The target was an HTH arsR-type domain-containing protein, possibly represented here by a single domain. The site considered was a surface formed by its helices, strands and adjoining loops, and the binder was an 86-residue helical minibinder.

Target sequence: MDMNYNKYDEDAEMLKALAHPVRLCIVNGLLGKGTCNVSFMQNCLGMPQSTVSQHLQKLRVAGIVKGERTGTEITYSVCNPKVEKILEILNT

Starting binder sequence: PSPELLDNIETILSGFKKLKDEEAYEEVKDFLENIDPDDKEMEKKLNDFAQIINLELEGGEVDEEEIKADILKQFKALKEYKKSKQ

Folding the sequences together gives this model.
């Protein structure tokens, strides 16, 4: 029996980041759409830019999403394969 | 001023405070206080600027010199836009 729980650090942070209805909604939307920008998410969620950006930061720090900049535009996508499987289970 | 504009202004001011450059902070504060409230294109540009600040400053890695230079470059572009509208 391996008693070293530190191997769970990354998975625990990922699960903590998913444990929020807004962040689950963002991730599910990104998985369905592929990519989108903050302005699109603001309109869909009915939330201000600062609120959406705070949720995206928590997802980005946990390794769930990545942001890519092209000029003045920023788009987000899911970059964690475990998260895709988790969302599949949640959607059953 | 719209709630969205005020939200973006607060984001930009908070981001410039993180640069720890008092001159740059005072300059952007003065710029933001003197925006034409009817200029919808400027509001969109400020929303884009706030998003860039959020991405670059909240990444966790300290690449402060390149990040600061990019933020000041984007601010310069906003100043040029405002000057072109005068």
């Amino acid at each position: 029996m391996d008693m070293n729980y530190n191997k769970y650090d990354e998975d625990a942070e990922m699960l903590k980041a998913l444990a929020h209805p807004v962040r689950l909604c963002i991730v599910n939307g990104l998985l369905g759409k592929g990519t989108c920008n903050v302005s699109f998410m603001q309109n869909c969620l009915g939330m201000p830019q600062s609120t959406v950006s705070q949720h995206l930061q928590k997802l980005r720090v946990a390794g769930i999403v990545k942001g890519e900049r092209t000029g003045t535009e920023i788009t987000y996508s899911v970059c964690n394969p475990k998260v895709e499987k988790i969302l599949e289970i949640l959607n059953t | 001023p719209s709630p969205e504009l005020l939200d973006n202004i607060e984001t930009i001011l908070s981001g410039f405070k993180k640069l720890k450059d008092e001159e740059a902070y005072e300059e952007v504060k003065d710029f933001l206080e003197n925006i034409d409230p009817d200029d919808k294109e400027m509001e969109k540009k400020l929303n884009d600027f706030a998003q860039i600040i959020n991405l670059e400053l909240e990444g966790g890695e300290v690449d402060e010199e390149e990040i600061k230079a990019d933020i000041l470059k984007q601010f310069k572009a906003l100043k040029e836009y405002k000057k072109s509208k005068q």

On the target, the site comprised V38, Q42, Q49, S50, S53, Q57 and R60 in helices, G67, R69, I74 and Y76 in strands, and P48, G71 and T72 in loops. All structures and outcomes were computed, and none was tested experimentally. Each round applied one or more swaps to the reference, meaning the best binder up to that point.

## Round 1: N8A

N8A shortened an asparagine in helix 1 of the starting binder, which had no reliable placement on the target. Once it was in the sequence, predicted affinity was lower, and the swap was dropped. The variant could not be placed either, so contacts offered no explanation.

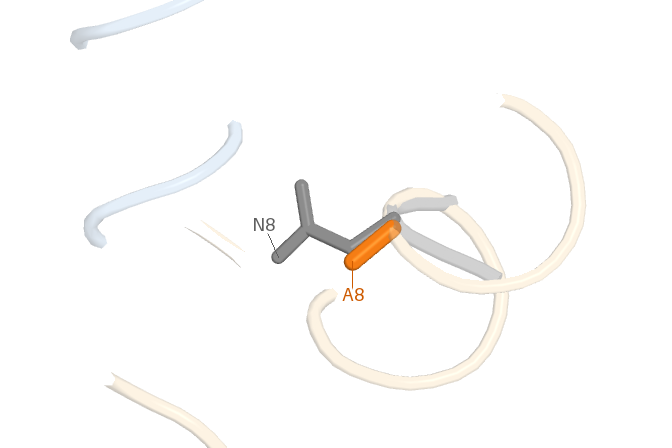
Close-up of N8A, with the old side chain gray and the new one orange; target residues, blue elsewhere, are too distant to be drawn. In every panel, a dashed line is a polar contact in that particular model; the text goes by what most predictions agree on, which may be fewer bonds.

## Round 2: L55Y

L55Y replaced a helix 3 leucine that likewise had no assignable contacts. By the model's reckoning, the variant was a far stronger binder, and it became the reference. Y55 lay against target G67 and I74 and hydrogen-bonded to the G67 backbone. Because glycine leaves a strand's surface exposed, a flat ring probably covered this patch better than a branched leucine.

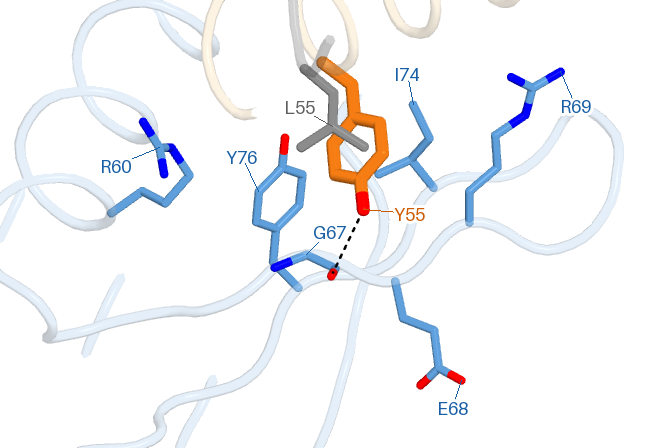
L55Y beside target R60, G67, E68, R69, I74 and Y76.

## Round 3: N8R + I52M + Y55H + E56M

In helix 1, N8 had hydrogen-bonded to target Q49. In helix 3, I52 had rested on target R69, T72 and I74, Y55 had covered G67 and I74, and E56 had formed a salt bridge with R69. When N8R + I52M + Y55H + E56M was introduced, the modelled complex was far weaker, and the reference stood. No dependable pose remained. Disturbing several contacts at once was the likely cause, though no swap could be singled out.

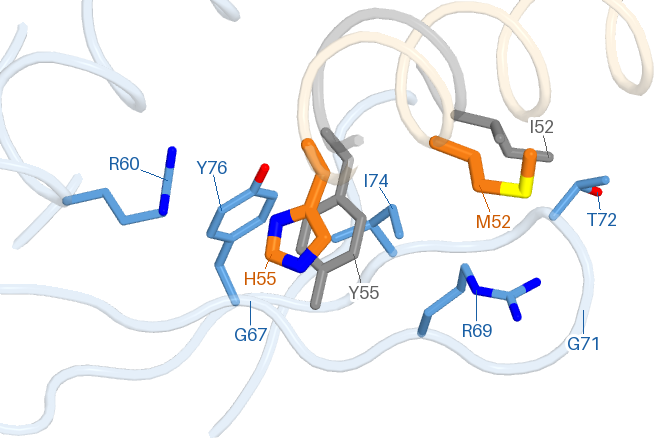
Y55H + I52M with target R60, G67, R69, T72, I74 and Y76.

## Round 4: E4Y

E4Y changed a helix 1 glutamate that had no persistent target contact. The mutant was expected to bind about as well as the reference and was not kept. Y4 leaned on target M47 and P48, while binder N54 lost its hydrogen bond to target S53. The two effects may have cancelled, or both may have mattered little.

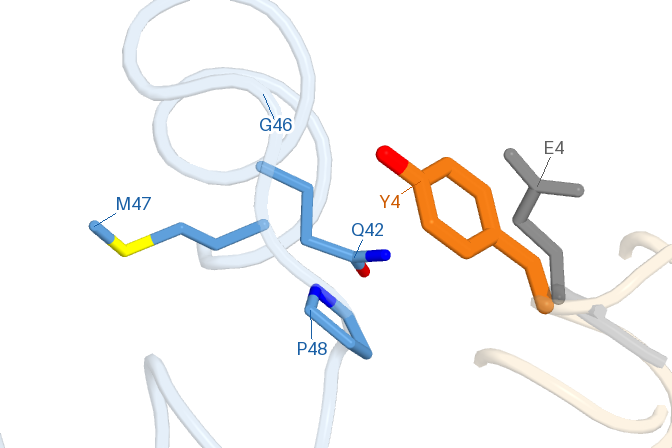
E4Y near target Q42, G46, M47 and P48.

## Round 5: T11I + N47S + Q51A + E58F

T11 in helix 1 had hydrogen-bonded to target Q49. Along helix 3, N47 had bonded to target S39 and Q42, Q51 had touched V38 and bonded to S39, and E58 had lain against Q57. T11I + N47S + Q51A + E58F gave a large loss in predicted affinity and was discarded. I11 now touched target S50, S47 only grazed Q42 and Q49, A51 met Q49, and the F58 backbone bonded to Q57. Binder D7 also lost hydrogen bonds to target Q49 and S50. The swaps together seemed to erode a polar network that the new contacts could not replace.

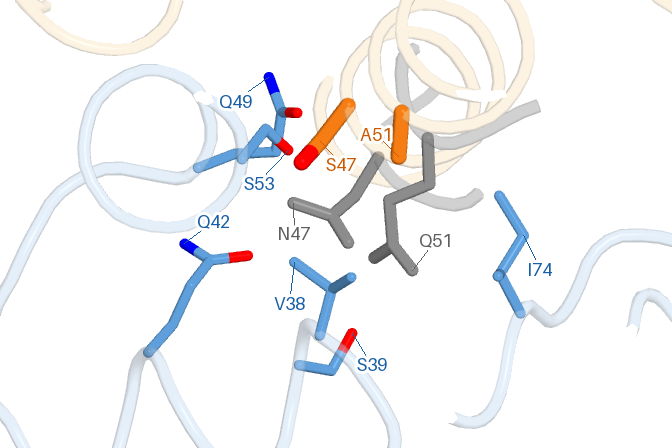
Q51A + N47S with target V38, S39, Q42, Q49, S53 and I74.

## Round 6: E58G

E58G removed the helix 3 side chain that had rested against target Q57. Predicted binding improved, and the variant became the reference. The G58 backbone hydrogen-bonded to Q57, perhaps approaching more easily without the glutamate. F58 had made such a bond too, so it did not require glycine.

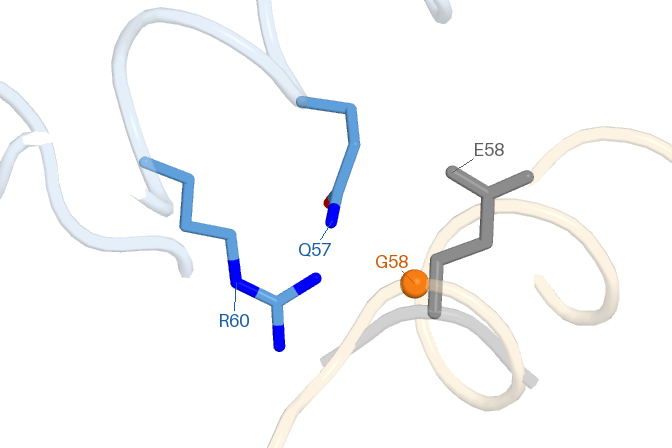
E58G beside target Q57 and R60.

## Round 7: T11V

T11V exchanged a hydroxyl for a methyl group on the helix 1 threonine that hydrogen-bonded to target Q49. Once it was in place, computed affinity was far lower, and the reference was retained. V11 made no lasting target contact, and binder D7 lost its bonds to target Q49 and the S50 backbone, although binder N47 gained a backbone bond to Q49. Valine and threonine are similar in size, so the hydroxyl probably supported this network, which had also frayed in the variant containing T11I.

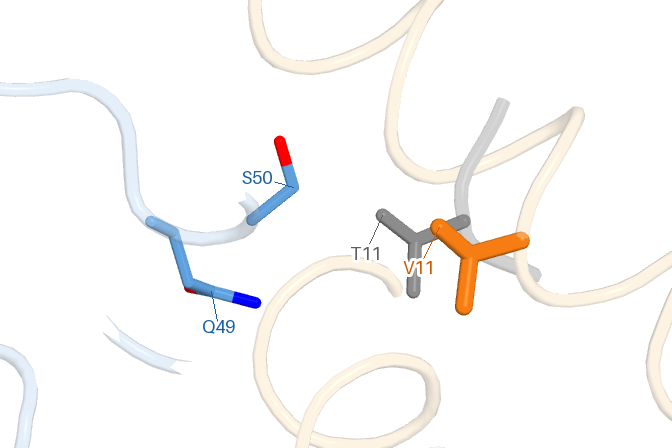
T11V beside target Q49 and S50.

## Round 8: D63S

D63S altered a binder loop residue with no stable target contact. The model rated the variant about as good a binder as the reference, which stayed unchanged. S63 did not engage the target either, suggesting that charge here mattered little.

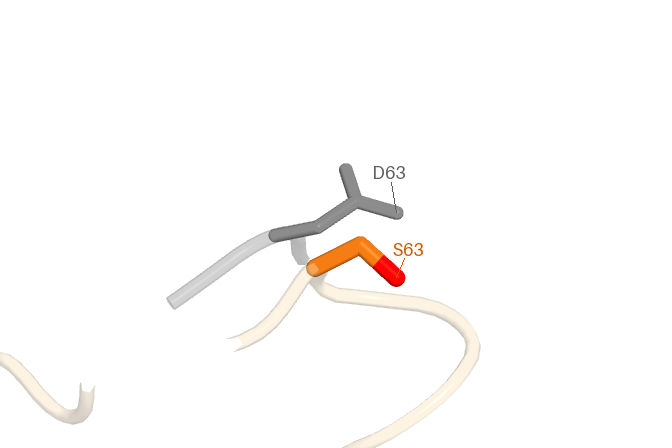
Close-up of D63S, with no target residue near enough to be drawn.

## Round 9: E4A + D7Y + A50I + E56Q

In helix 1, E4 had brushed target Q42, and D7 had hydrogen-bonded to the backbones and side chains of Q49 and S50. In helix 3, A50 had grazed target Q49 and E56 had paired with R69. When E4A + D7Y + A50I + E56Q was introduced, the predicted complex was much weaker, and the set was dropped. The binder could no longer be placed with confidence. Loss of the D7 and E56 carboxylates was a plausible cause, as was crowding at position 50, but their effects were not separated.

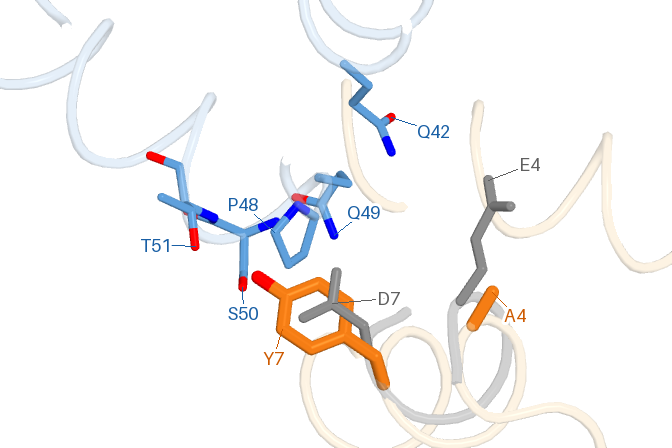
D7Y + E4A with target Q42, P48, Q49, S50 and T51.

## Round 10: I52K

I52K put a charge on helix 3 where isoleucine had nestled against target R69, T72 and I74. The mutant was expected to bind far less avidly than the reference and was set aside. It had no well-defined pose. Lysine probably fitted this nonpolar contact poorly and brought a positive charge close to that of R69.

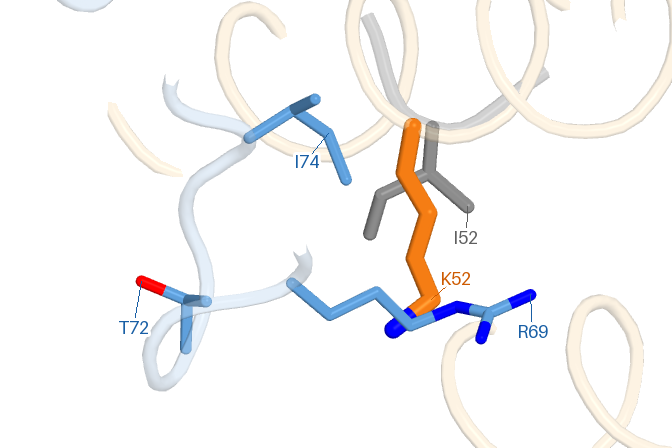
I52K beside target R69, T72 and I74.

## Round 11: E4Y + Y55F + V62L + D63S

Binder E4 had lightly touched target Q42, while Y55 had covered R60, G67 and I74 and bonded to the G67 backbone. Binder loop residues V62 and D63 had no steady partners on the target. E4Y + Y55F + V62L + D63S gave a gain in predicted affinity and became the reference.

F55 kept the ring packing and its backbone bond to target R60, so the lost bond to G67 appeared dispensable. Y4 lay on target M47 and P48 and bonded to the M47 backbone, while L62 and S63 stayed unengaged. Binder D7 gained contact with target P48, and the binder's G59 backbone bonded to R60. No single swap could be credited, although E4Y and D63S had each been neutral alone.

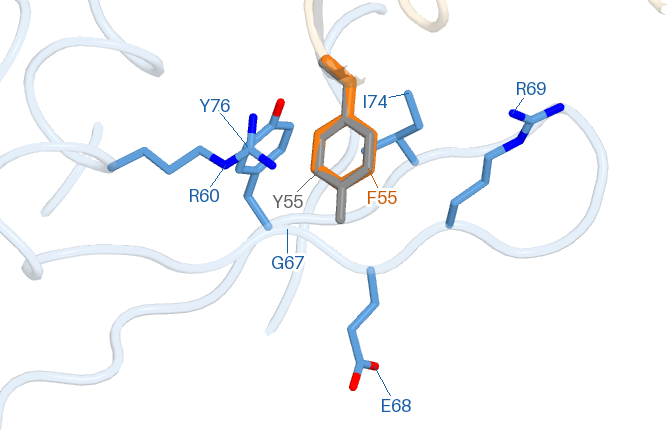
Y55F with target R60, G67, E68, R69, I74 and Y76.

## Round 12: Y4Q + Q51V + I71F

Binder Y4 had engaged target M47 and P48, Q51 had touched V38 and bonded to S39, and I71 in helix 4 had no regular target contact. With Y4Q + Q51V + I71F, modelled binding improved, and all three swaps entered the reference. V51 sat against target V38, Q49 and I74, whereas Q4 and F71 made no steady contact and binder N47 lost its bond to target S39. Broader nonpolar packing at position 51 may have outweighed the losses, but that swap was not tested alone.

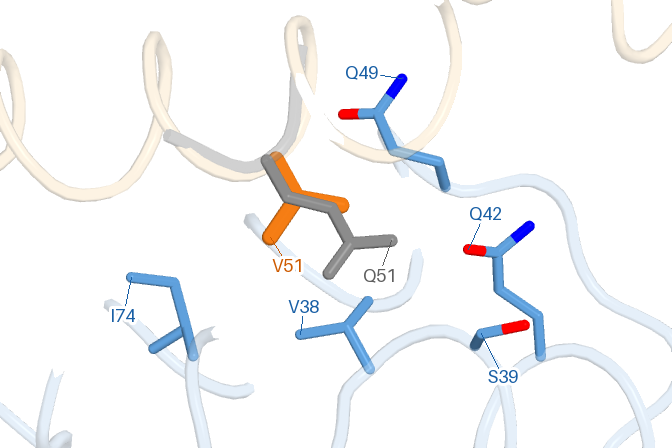
Q51V among target V38, S39, Q42, Q49 and I74.

## Round 13: D48E

D48E lengthened a helix 3 side chain that had only just reached target T72. Once it was in the sequence, predicted affinity was essentially unchanged, and the swap was not adopted. E48 hydrogen-bonded to T72, but ordering a flexible side chain and displacing water may have offset the benefit.

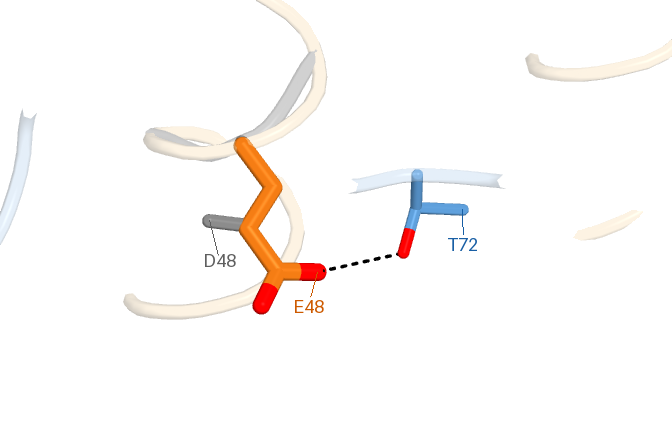
D48E beside target T72.

## Round 14: T11R + F55M + G58N

Binder T11 had bonded to target Q49, F55 had covered R60, G67 and I74, and the G58 backbone had bonded to Q57. By the model's reckoning, T11R + F55M + G58N was a far weaker binder than the reference, which was kept. No reliable pose emerged. Removing both the threonine hydroxyl and the aromatic ring was a likely reason, although each swap's share was unknown.

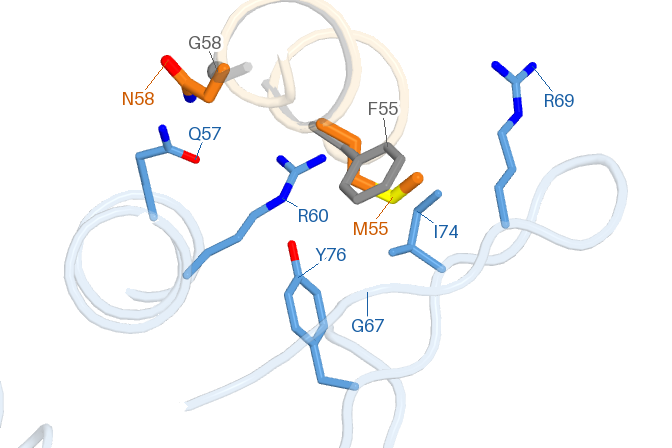
F55M + G58N with target Q57, R60, G67, R69, I74 and Y76.

## Round 15: N8H + D70N + Q74F

Binder N8 had hydrogen-bonded to target Q49. In helix 4, D70 had formed a salt bridge with target R69, and Q74 had skimmed R69 and T72. When N8H + D70N + Q74F was introduced, the computed complex was far weaker, and the swaps were dropped. H8 and N70 scarcely reached their former partners, F74 rested on target T72, and binder D7 shifted its packing from target P48 to Q49. The lost hydrogen bond and salt bridge probably outweighed the added packing, though neither loss was isolated.

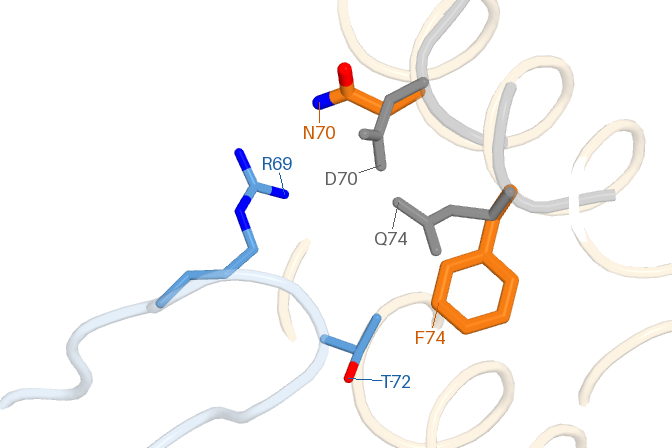
Q74F + D70N beside target R69 and T72.

## Round 16: F55I

F55I replaced the helix 3 ring that had covered target R60, G67 and I74. The mutant was expected to bind much less avidly, and the reference stood. I55 touched target I74 and Y76 but not R60 or G67, and binder V51 lost contact with I74. As with the starting leucine, a branched aliphatic side chain seemed unable to stand in for the ring.

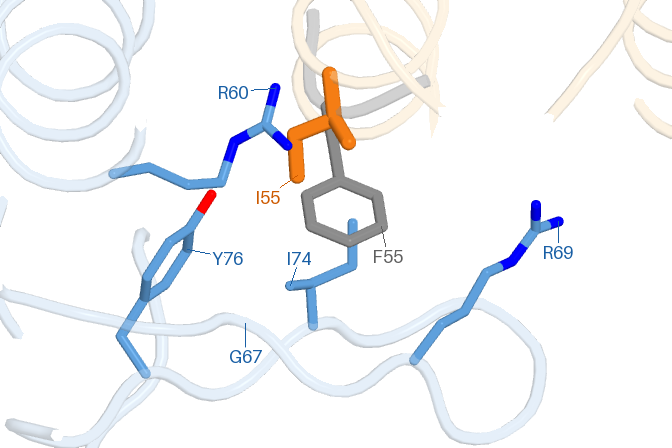
F55I with target R60, G67, R69, I74 and Y76.

## Overall best design

The best design was the reference from round 12, which differed from the start by E4Q + Q51V + L55F + E58G + V62L + D63S + I71F. It was predicted to bind far better than the start, through a confidently modelled interface.

Final binder sequence: PSPQLLDNIETILSGFKKLKDEEAYEEVKDFLENIDPDDKEMEKKLNDFAVIINFELGGGELSEEEIKADFLKQFKALKEYKKSKQ

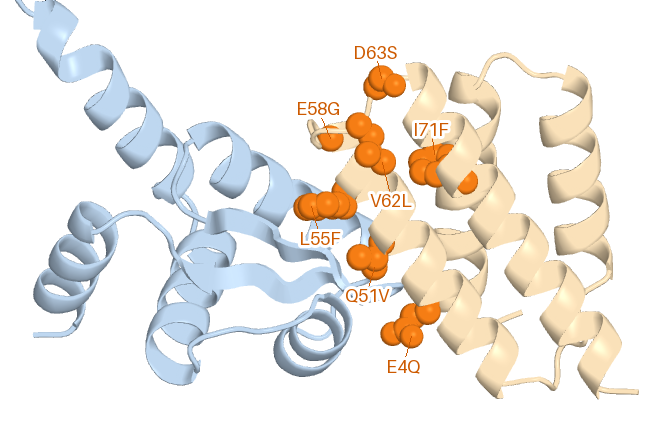
The whole final complex, with the target pale blue, the binder pale orange and side chains that differ from the start as orange spheres.

The predictions favored a nonpolar centre on binder helix 3: a six-membered aromatic ring at position 55 over target R60, G67 and I74, isoleucine at 52 against R69, T72 and I74, and probably valine at 51 against V38, Q49 and I74. Glycine was preferred to glutamate at position 58, beside target Q57.

Around this centre, the favored design used polar side chains. Binder D7, N8, T11 and N54 hydrogen-bonded to target Q49, with D7 also holding S50 and N47 reaching Q42. The binder's acidic E56 and D70 both paired with target R69. Of these polar residues, only N8 and T11 were swapped individually. Binder positions 4, 48 and 63 tolerated change.

The predictions disfavored leucine or isoleucine at position 55, lysine at 52, alanine at 8 and loss of the hydroxyl at 11. On the weaker evidence of combined swaps, they also argued against removing the carboxylates at positions 7, 56 and 70.